Student: The target is ferrous iron transport protein A from Bacteroidota: MNIRSVADLTPGESGIINGFMDDALSLKLLEMGCLPGQPIKFNFAAPFGDPICVSVAGYNLSLRLDEAITISIQ

The starting antibody Fv is: VH: QVQLVQSGAEVKKPGASVKVSCKAFGYTFTDYVMHWVRQAPGQGLEWVGWIYPENGDTNYAQKFQGRVTMTRDTSISTAYMELSRLRSDDTAVYYCARLSAQDGIKMIWGQGTMVTVSS VL: DIQMTQSPSSVSASVGDRVTIACRASESISKYLNWYQQRPGKAPQLLIYAADNLQSGVPSRFSGSGSGTDFTLTINSLQPEDFATYYCQQLWYLPLTFGGGTKLEIK

Modelled complex:
Amino acid sequence: MNIRSVADLTPGESGIINGFMDDALSLKLLEMGCLPGQPIKFNFAAPFGDPICVSVAGYNLSLRLDEAITISIQ
Amino acid sequence: QVQLVQSGAEVKKPGASVKVSCKAFGYTFTDYVMHWVRQAPGQGLEWVGWIYPENGDTNYAQKFQGRVTMTRDTSISTAYMELSRLRSDDTAVYYCARLSAQDGIKMIWGQGTMVTVSS
Amino acid sequence: DIQMTQSPSSVSASVGDRVTIACRASESISKYLNWYQQRPGKAPQLLIYAADNLQSGVPSRFSGSGSGTDFTLTINSLQPEDFATYYCQQLWYLPLTFGGGTKLEIK
């Protein structure tokens, strides 16, 4: 199965958070408001493509790509 | 203040359909998914599905697949849940709800809509 | 789907008692767990979010604990208004699922 993650979004694209694939980062993501059922939008990436700036739950936040791949989207 | 206001109680016969509305206030309706949850009398809470009002995408619990349709009208900030081919065990209070990460992780609930299915 | 198992399904207690309600997830959900109180005829009301954080306006006699798969709601010194049904809910992965509920009744 090809599971999309936040890392697969392109600029301006939104996904709906399906859930998490890795417990190691979950506390940080929880505190940042990355919740199942929330829309998450890719805004832009830093000059090297990492980290990325996303919008979720009314906040902008910076995600490293290794964090972004742990967030399943629909 | 975020508020969800639902349509009034409905009484239906088996085989009919019901359409419950949920009007959103106090936030940008298209920015957040709307969840639907139901509760049969004396029973627990059961997730029905969600709709993303921005584009109309939906996700339904497998139990309701084929019988539930969720829609929205963004011009009046209103979500709808329609359940068809009603049977007596569909009798429940139907809630719309929105997840919020602002000020913690919480579900903001509508007041509920009682749907009674009886012969 | 993540199954949430709540125990006990009902409990009888007296005003002033301490009550503990357990909630177990079928797989780790980190701290992505909420507790709700529901009075008859009303929507569920948030008590505890993210396993152990007290929602604004909720009395301090309520507390939550746990992480991973095992979670506990504790009510110290029960008051008459606490006789209600309590639910846990996981927010880790869709579909969002609830425990079966614990009805807290006056003894």
């Amino acid at each position: 199965m090809n599971i999309r993650s936040v890392a697969d979004l392109t600029p301006g694209e939104s996904g709906i958070i399906n859930g998490f694939m890795d417990d190691a980062l979950s506390l940080k993501l929880l505190e940042m408001g990355c919740l199942p059922g929330q829309p998450i939008k890719f805004n832009f990436a830093a000059p090297f493509g990492d980290p990325i700036c996303v919008s979720v739950a009314g906040y902008n936040l910076s995600l490293r790509l290794d964090e972004a791949i742990t967030i399943s989207i629909q | 203040q975020v508020q969800l206001v639902q349509s009034g109680a409905e009484v239906k016969k088996p085989g009919a359909s019901v359409k419950v509305s949920c009007k959103a206030f106090g936030y940008t309706f298209t920015d957040y998914v709307m969840h639907w949850v139901r509760q049969a009398p004396g029973q627990g809470l059961e997730w029905v599905g969600w709709i993303y009002p921005e584009n109309g995408d939906t996700n339904y619990a497998q139990k309701f697949q084929g019988r539930v349709t969720m829609t929205r009208d963004t011009s009046i900030s209103t979500a709808y849940m329609e359940l068809s081919r009603l049977r007596s065990d569909d009798t429940a209070v139907y809630y719309c709800a929105r997840l919020s990460a602002q000020d913690g992780i919480k579900m903001i609930w509508g007041q509920g809509t009682m749907v009674t299915v009886s012969s | 789907d993540i199954q949430m198992t709540q125990s006990p399904s009902s409990v009888s207690a007296s005003v002033g008692d301490r009550v503990t309600i357990a909630c177990r997830a079928s797989e780790s959900i980190s701290k992505y767990l909420n507790w709700y109180q529901q009075r008859p005829g009303k929507a569920p009301q948030l008590l505890i979010y993210a396993a152990d954080n007290l929602q604004s306006g909720v009395p301090s006699r309520f507390s939550g604990s746990g992480s991973g798969t095992d979670f506990t709601l504790t009510i110290n010194s029960l008051q008459p208004e606490d006789f209600a049904t309590y639910y846990c809910q996981q927010l880790w992965y869709l579909p969002l699922t609830f425990g079966g509920g614990t009805k807290l009744e006056i003894k």

Every structure and outcome here is computed, with each effect judged by a structure prediction model's interface score and nothing measured in a lab.

What does L:Y32L, in the light chain's CDR-L1, do?

Tutor: Predicted binding is greatly improved, and this variant becomes the working design. Numbering runs sequentially along each chain, with H: and L: marking the antibody and target residues left unprefixed. Tyrosine rests against F20, S26, L30 and L35 and hydrogen-bonds to the backbone of S26, L30 and C34. Leucine gives up those bonds and L35 but adds L27. Elsewhere, the heavy chain gains contacts with Q38 and loses a bond to Q74. A compact aliphatic side chain probably fits this largely nonpolar patch better than a ring does.

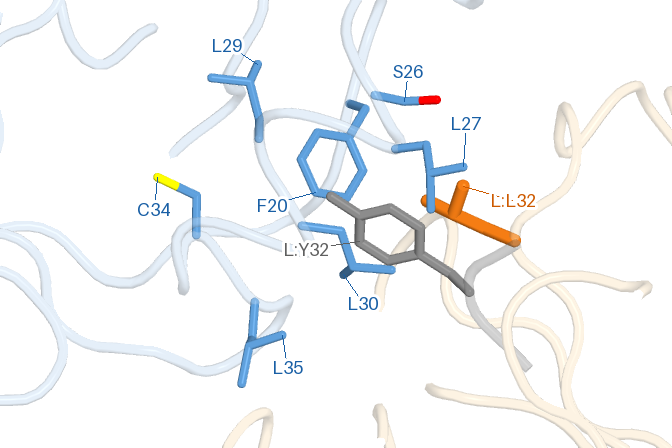
L:Y32L beside target F20, S26, L27 and L30, with the old side chain gray, the new one orange and the target's residues blue. Throughout, dashed lines are the polar contacts of just the one model drawn; the text counts only contacts that most of the models share.

Student: What about L:L94N, in CDR-L3?

Tutor: It is a poorer predicted binder, so leucine stays. Both residues pair their backbone with that of N18 and touch P36. Asparagine adds a hydrogen bond to the backbone of I17 but stops packing against N18 and G37. The new bond apparently does not repay the lost packing.

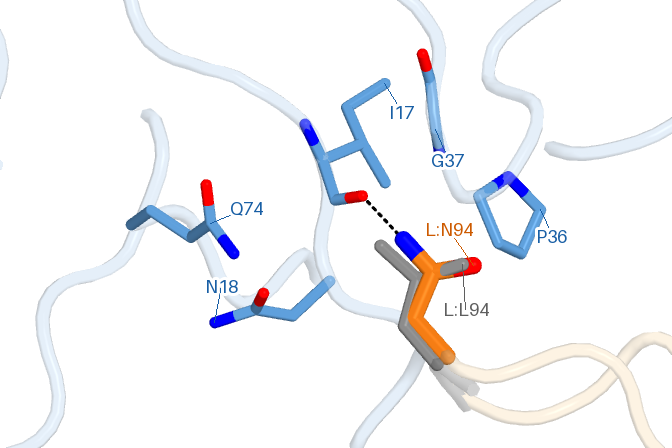
L:L94N with target I17, N18, P36 and G37.

Student: What happens with H:Y52F and L:W92Y together?

Tutor: Predicted binding is essentially unchanged, and neither is kept. In CDR-H2, phenylalanine meets I16 and P39 as tyrosine does. In CDR-L3, L:Y92 retains F20 and S26, loses M21 and D22, and hydrogen-bonds to D23, as L:S28 now does too. Both sites seem to accept another aromatic residue, although opposing effects could be cancelling.

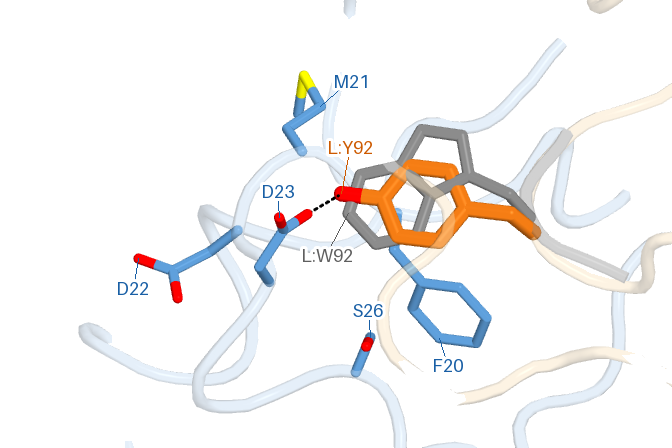
L:W92Y with target F20, M21, D22, D23 and S26.

Student: And H:L99V, in CDR-H3?

Tutor: This variant is predicted to bind more weakly and is set aside. Either side chain touches L35, so the contacts offer no clear explanation. The shorter valine may fill the space less snugly.

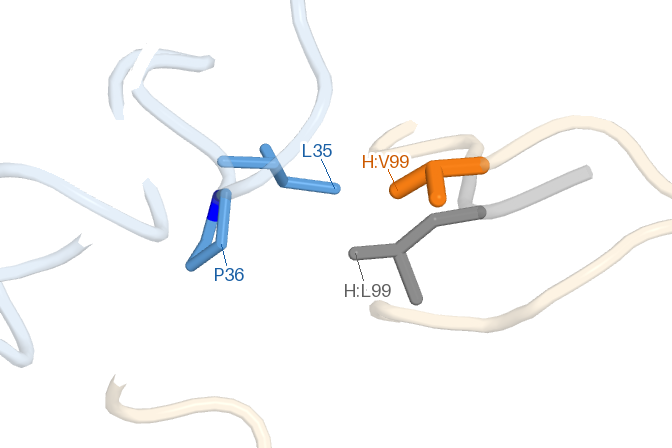
H:L99V near target L35 and P36.

Student: How does L:S30D fare in CDR-L1?

Tutor: Predicted binding is reduced, so serine remains. Serine hydrogen-bonds to S26 and the backbone of D23. Aspartate keeps the S26 bond but loses the other while still lying against D23. Placing two negative charges together is a likely cost.

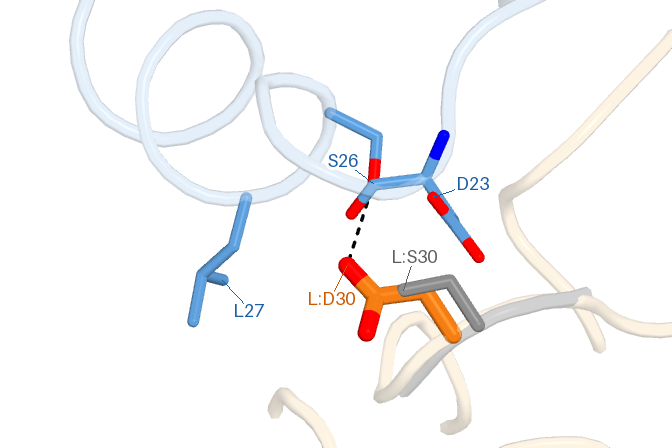
L:S30D beside target D23, S26 and L27.

Student: What does L:L32F do?

Tutor: It is far inferior to the working design by the score. Phenylalanine keeps F20, S26 and L30 but misses L27. Elsewhere, H:D31 loses its bond to Q38, H:L99 leaves L35, and L:L96 leaves P36. Being hydrophobic is apparently not enough here, and the rigid ring may shift how the whole antibody sits.

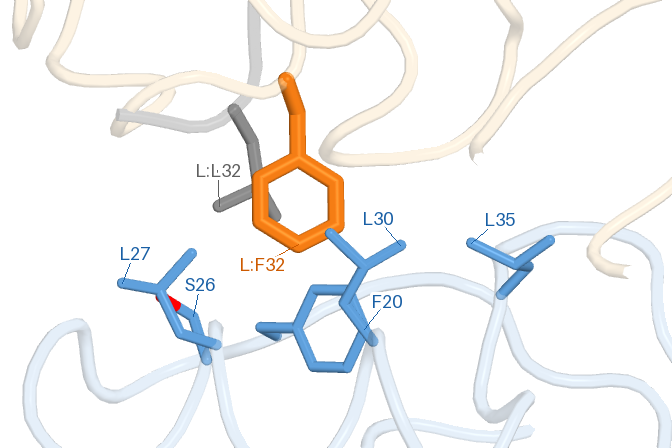
L:L32F among target F20, S26, L27 and L30.

Student: And L:L32R at the same position?

Tutor: It is predicted to diminish binding sharply. Leucine nestles among F20, S26, L27 and L30, whereas arginine cannot be placed reliably, so its contacts are unknown. A long, charged side chain plausibly suits these mostly nonpolar neighbours badly.

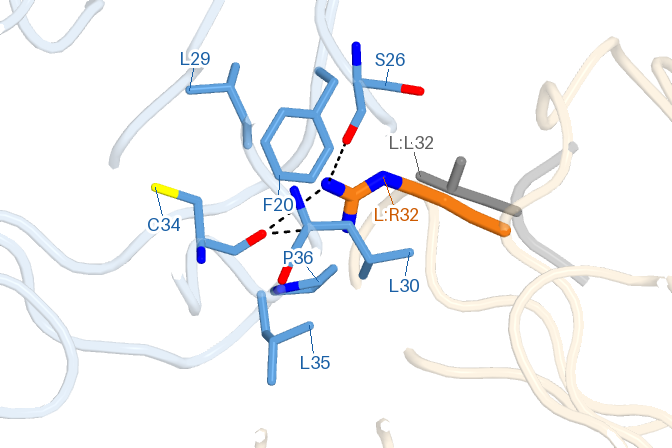
L:L32R with target F20, S26, L30 and L35.

Student: What comes of L:L96Y, in CDR-L3?

Tutor: It is a much poorer predicted binder and is dropped. Leucine leans on P36, while tyrosine hydrogen-bonds to its backbone instead. The heavy chain's contacts also rearrange: H:D31 and H:Y32 lose Q38 and H:A101 loses L35, while H:L99 and H:I105 pick up those respective partners. The added bulk may disturb the fit where the two chains meet.

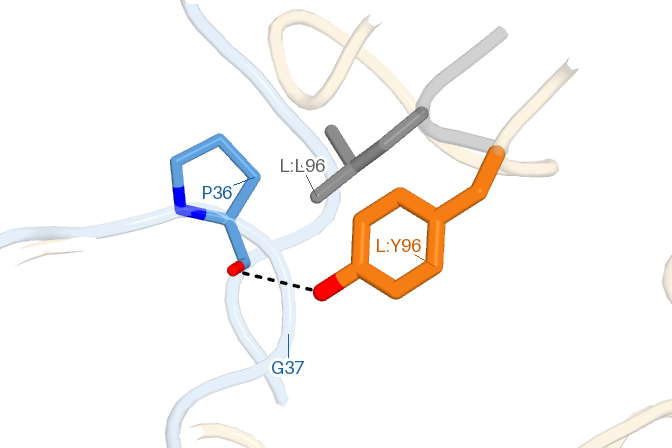
L:L96Y next to target P36 and G37.

Student: How about L:L32H?

Tutor: Predicted binding is reduced, and leucine is retained. Histidine touches the same target residues and adds a bond to the backbone of S26. However, L:S30 loses its own bond to S26, L:W92 loses D23, and H:A101 loses L35. A polar ring seems to match this patch less well, even with a hydrogen bond available.

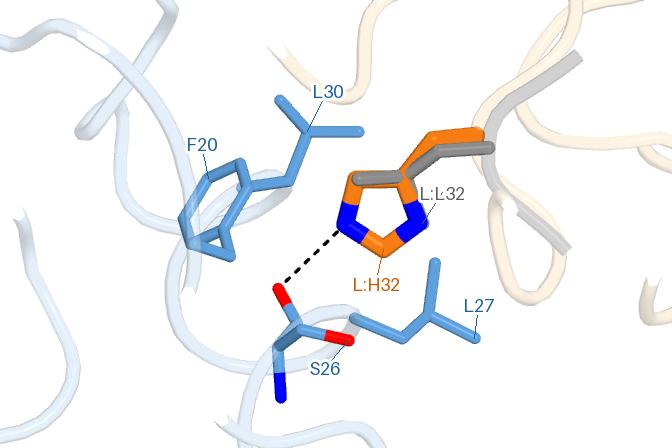
L:L32H among target F20, S26, L27 and L30.

Student: What is the effect of H:D31S, in CDR-H1?

Tutor: The variant is about level by the score, so the working design stands. Both residues bond to Q38 through their own backbone, which probably explains why the swap matters little.

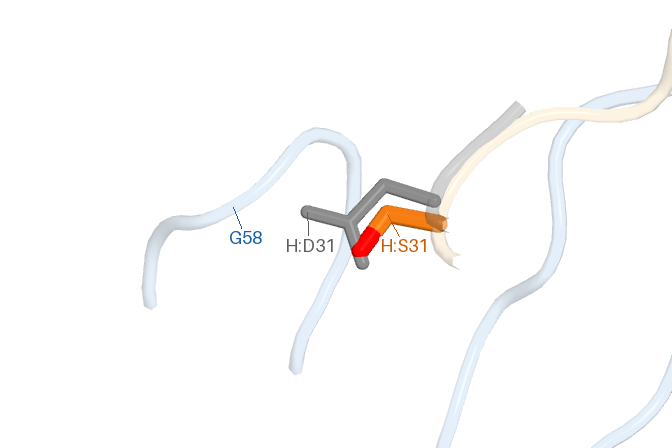
H:D31S with target G58.

Student: And H:I105L, in CDR-H3?

Tutor: It is predicted to bind far more weakly and is not kept. Isoleucine contacts L30 and E31, and leucine contacts L30 and L35. That exchange does not explain so large a drop. The different branching might affect the loop's shape.

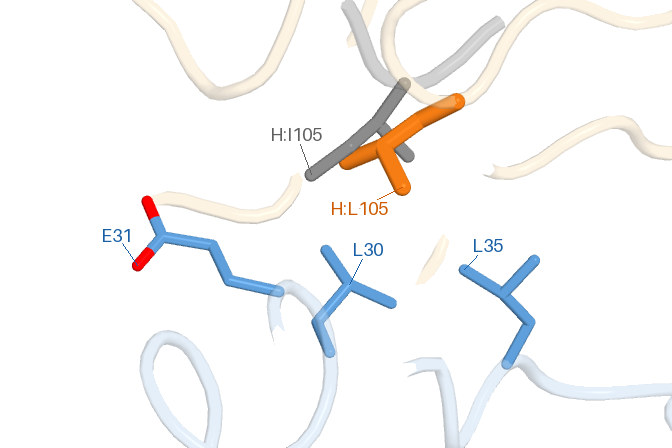
H:I105L beside target L30, E31 and L35.

Student: What does H:V33M do in CDR-H1?

Tutor: It is inferior by the score, so valine stays. Both sit against I16 and G37, and L:A50 even gains a contact with L27, so the contacts leave the result unexplained. Methionine may be too long or flexible for this spot.

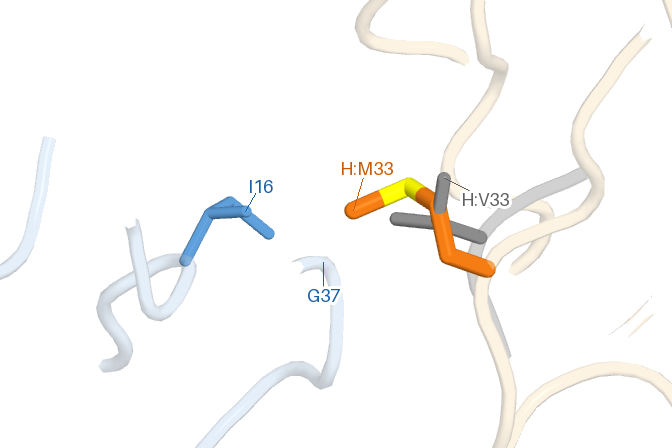
H:V33M with target I16 and G37.

Student: What about H:K106N, in CDR-H3?

Tutor: This change is predicted to boost binding, and it joins L:Y32L in the working design. Neither lysine nor asparagine makes lasting contact with the target, so any cause is presumably indirect, perhaps through the loop's charge or conformation.

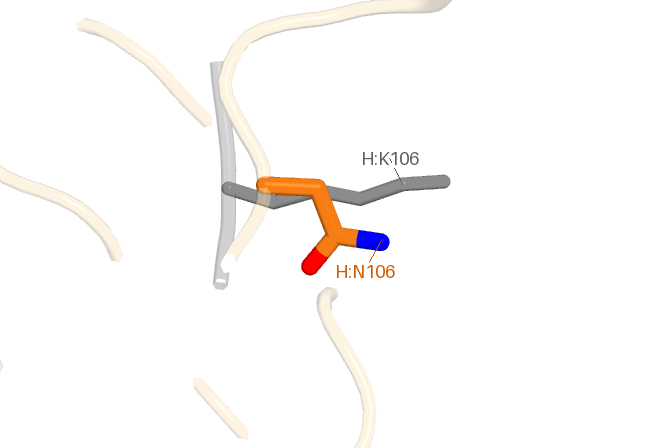
H:K106N, with no target residue near enough to be drawn.

Student: How do H:A101S and L:L32Y fare together?

Tutor: Predicted binding is greatly reduced, and both are discarded. In CDR-H3, alanine contacts L35, whereas serine only grazes A57 and Y59. The restored tyrosine trades L27 for L35 and bonds to the backbone of S26 and L30, while L:S30 and L:W92 lose some packing. The earlier comparison of tyrosine with leucine makes it a likely contributor, but the serine's share cannot be separated.

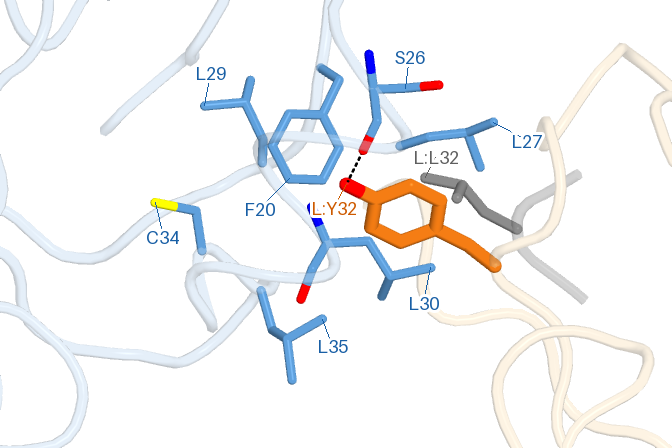
L:L32Y among target F20, S26, L27, L30 and L35.

Student: And H:I105P with L:Y93R?

Tutor: This variant is predicted to bind more tightly, and both changes enter the working design. Proline touches L30 and L35, as isoleucine does once H:K106N is present. In CDR-L3, arginine keeps tyrosine's contact with N18 but gives up G19 and S72, including the S72 hydrogen bond. Elsewhere, H:N59 and L:L94 gain Q74 and H:L99 gains G37, while some packing against Q38, L35 and D23 disappears. Proline may stiffen CDR-H3, and arginine may complement this acidic target, but neither can be credited alone.

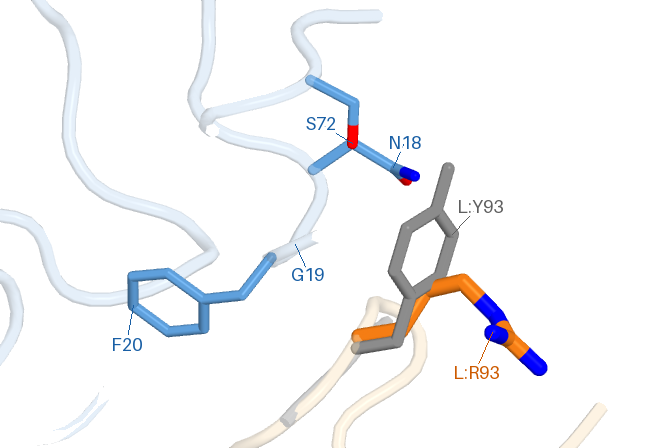
L:Y93R with target N18, G19, F20 and S72.

Student: Which design is best overall?

Tutor: The one carrying L:Y32L, L:Y93R, H:I105P and H:K106N. It is a far better predicted binder than the start, and its interface is modelled with confidence. Its sequence is: VH: QVQLVQSGAEVKKPGASVKVSCKAFGYTFTDYVMHWVRQAPGQGLEWVGWIYPENGDTNYAQKFQGRVTMTRDTSISTAYMELSRLRSDDTAVYYCARLSAQDGPNMIWGQGTMVTVSS VL: DIQMTQSPSSVSASVGDRVTIACRASESISKLLNWYQQRPGKAPQLLIYAADNLQSGVPSRFSGSGSGTDFTLTINSLQPEDFATYYCQQLWRLPLTFGGGTKLEIK

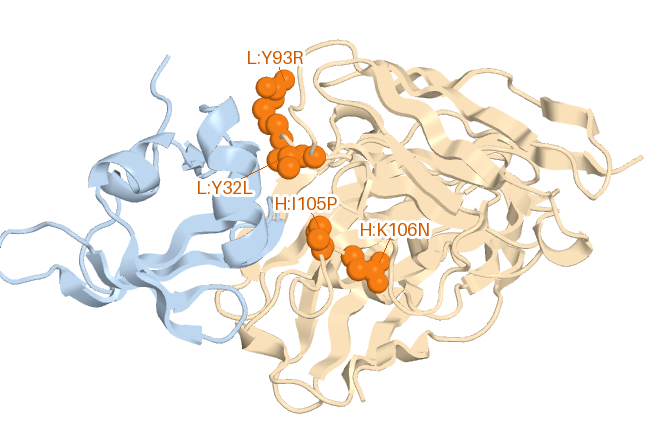
The whole final complex, with the target pale blue, the binder pale orange and the side chains that differ from the start as orange spheres.

Student: So what does this target want from a binder?

Tutor: The predictions favor closely fitted nonpolar side chains. The clearest case is L:L32 against F20, S26, L27 and L30, where leucine is superior to tyrosine, phenylalanine, histidine and arginine. Along L35, P36 and G37 they favor the leucines H:L99, L:L94 and L:L96, with the small H:V33 beside I16.

Around that core, aromatic residues at H:52 and L:92 cover I16 and F20, L:S30 offers a neutral hydrogen-bonding partner to D23 and S26, and the CDR-L3 backbone pairs with N18 and F20. The predictions also favor H:N106 over lysine, and H:P105 together with L:R93.

They argue against an acidic residue at L:30 beside D23, leucine at H:105, and extra bulk at L:96 or H:33. They also disfavor replacing a well-fitted leucine with a polar residue for the sake of a hydrogen bond, an exchange that reduces predicted binding at L:32, L:94 and L:96.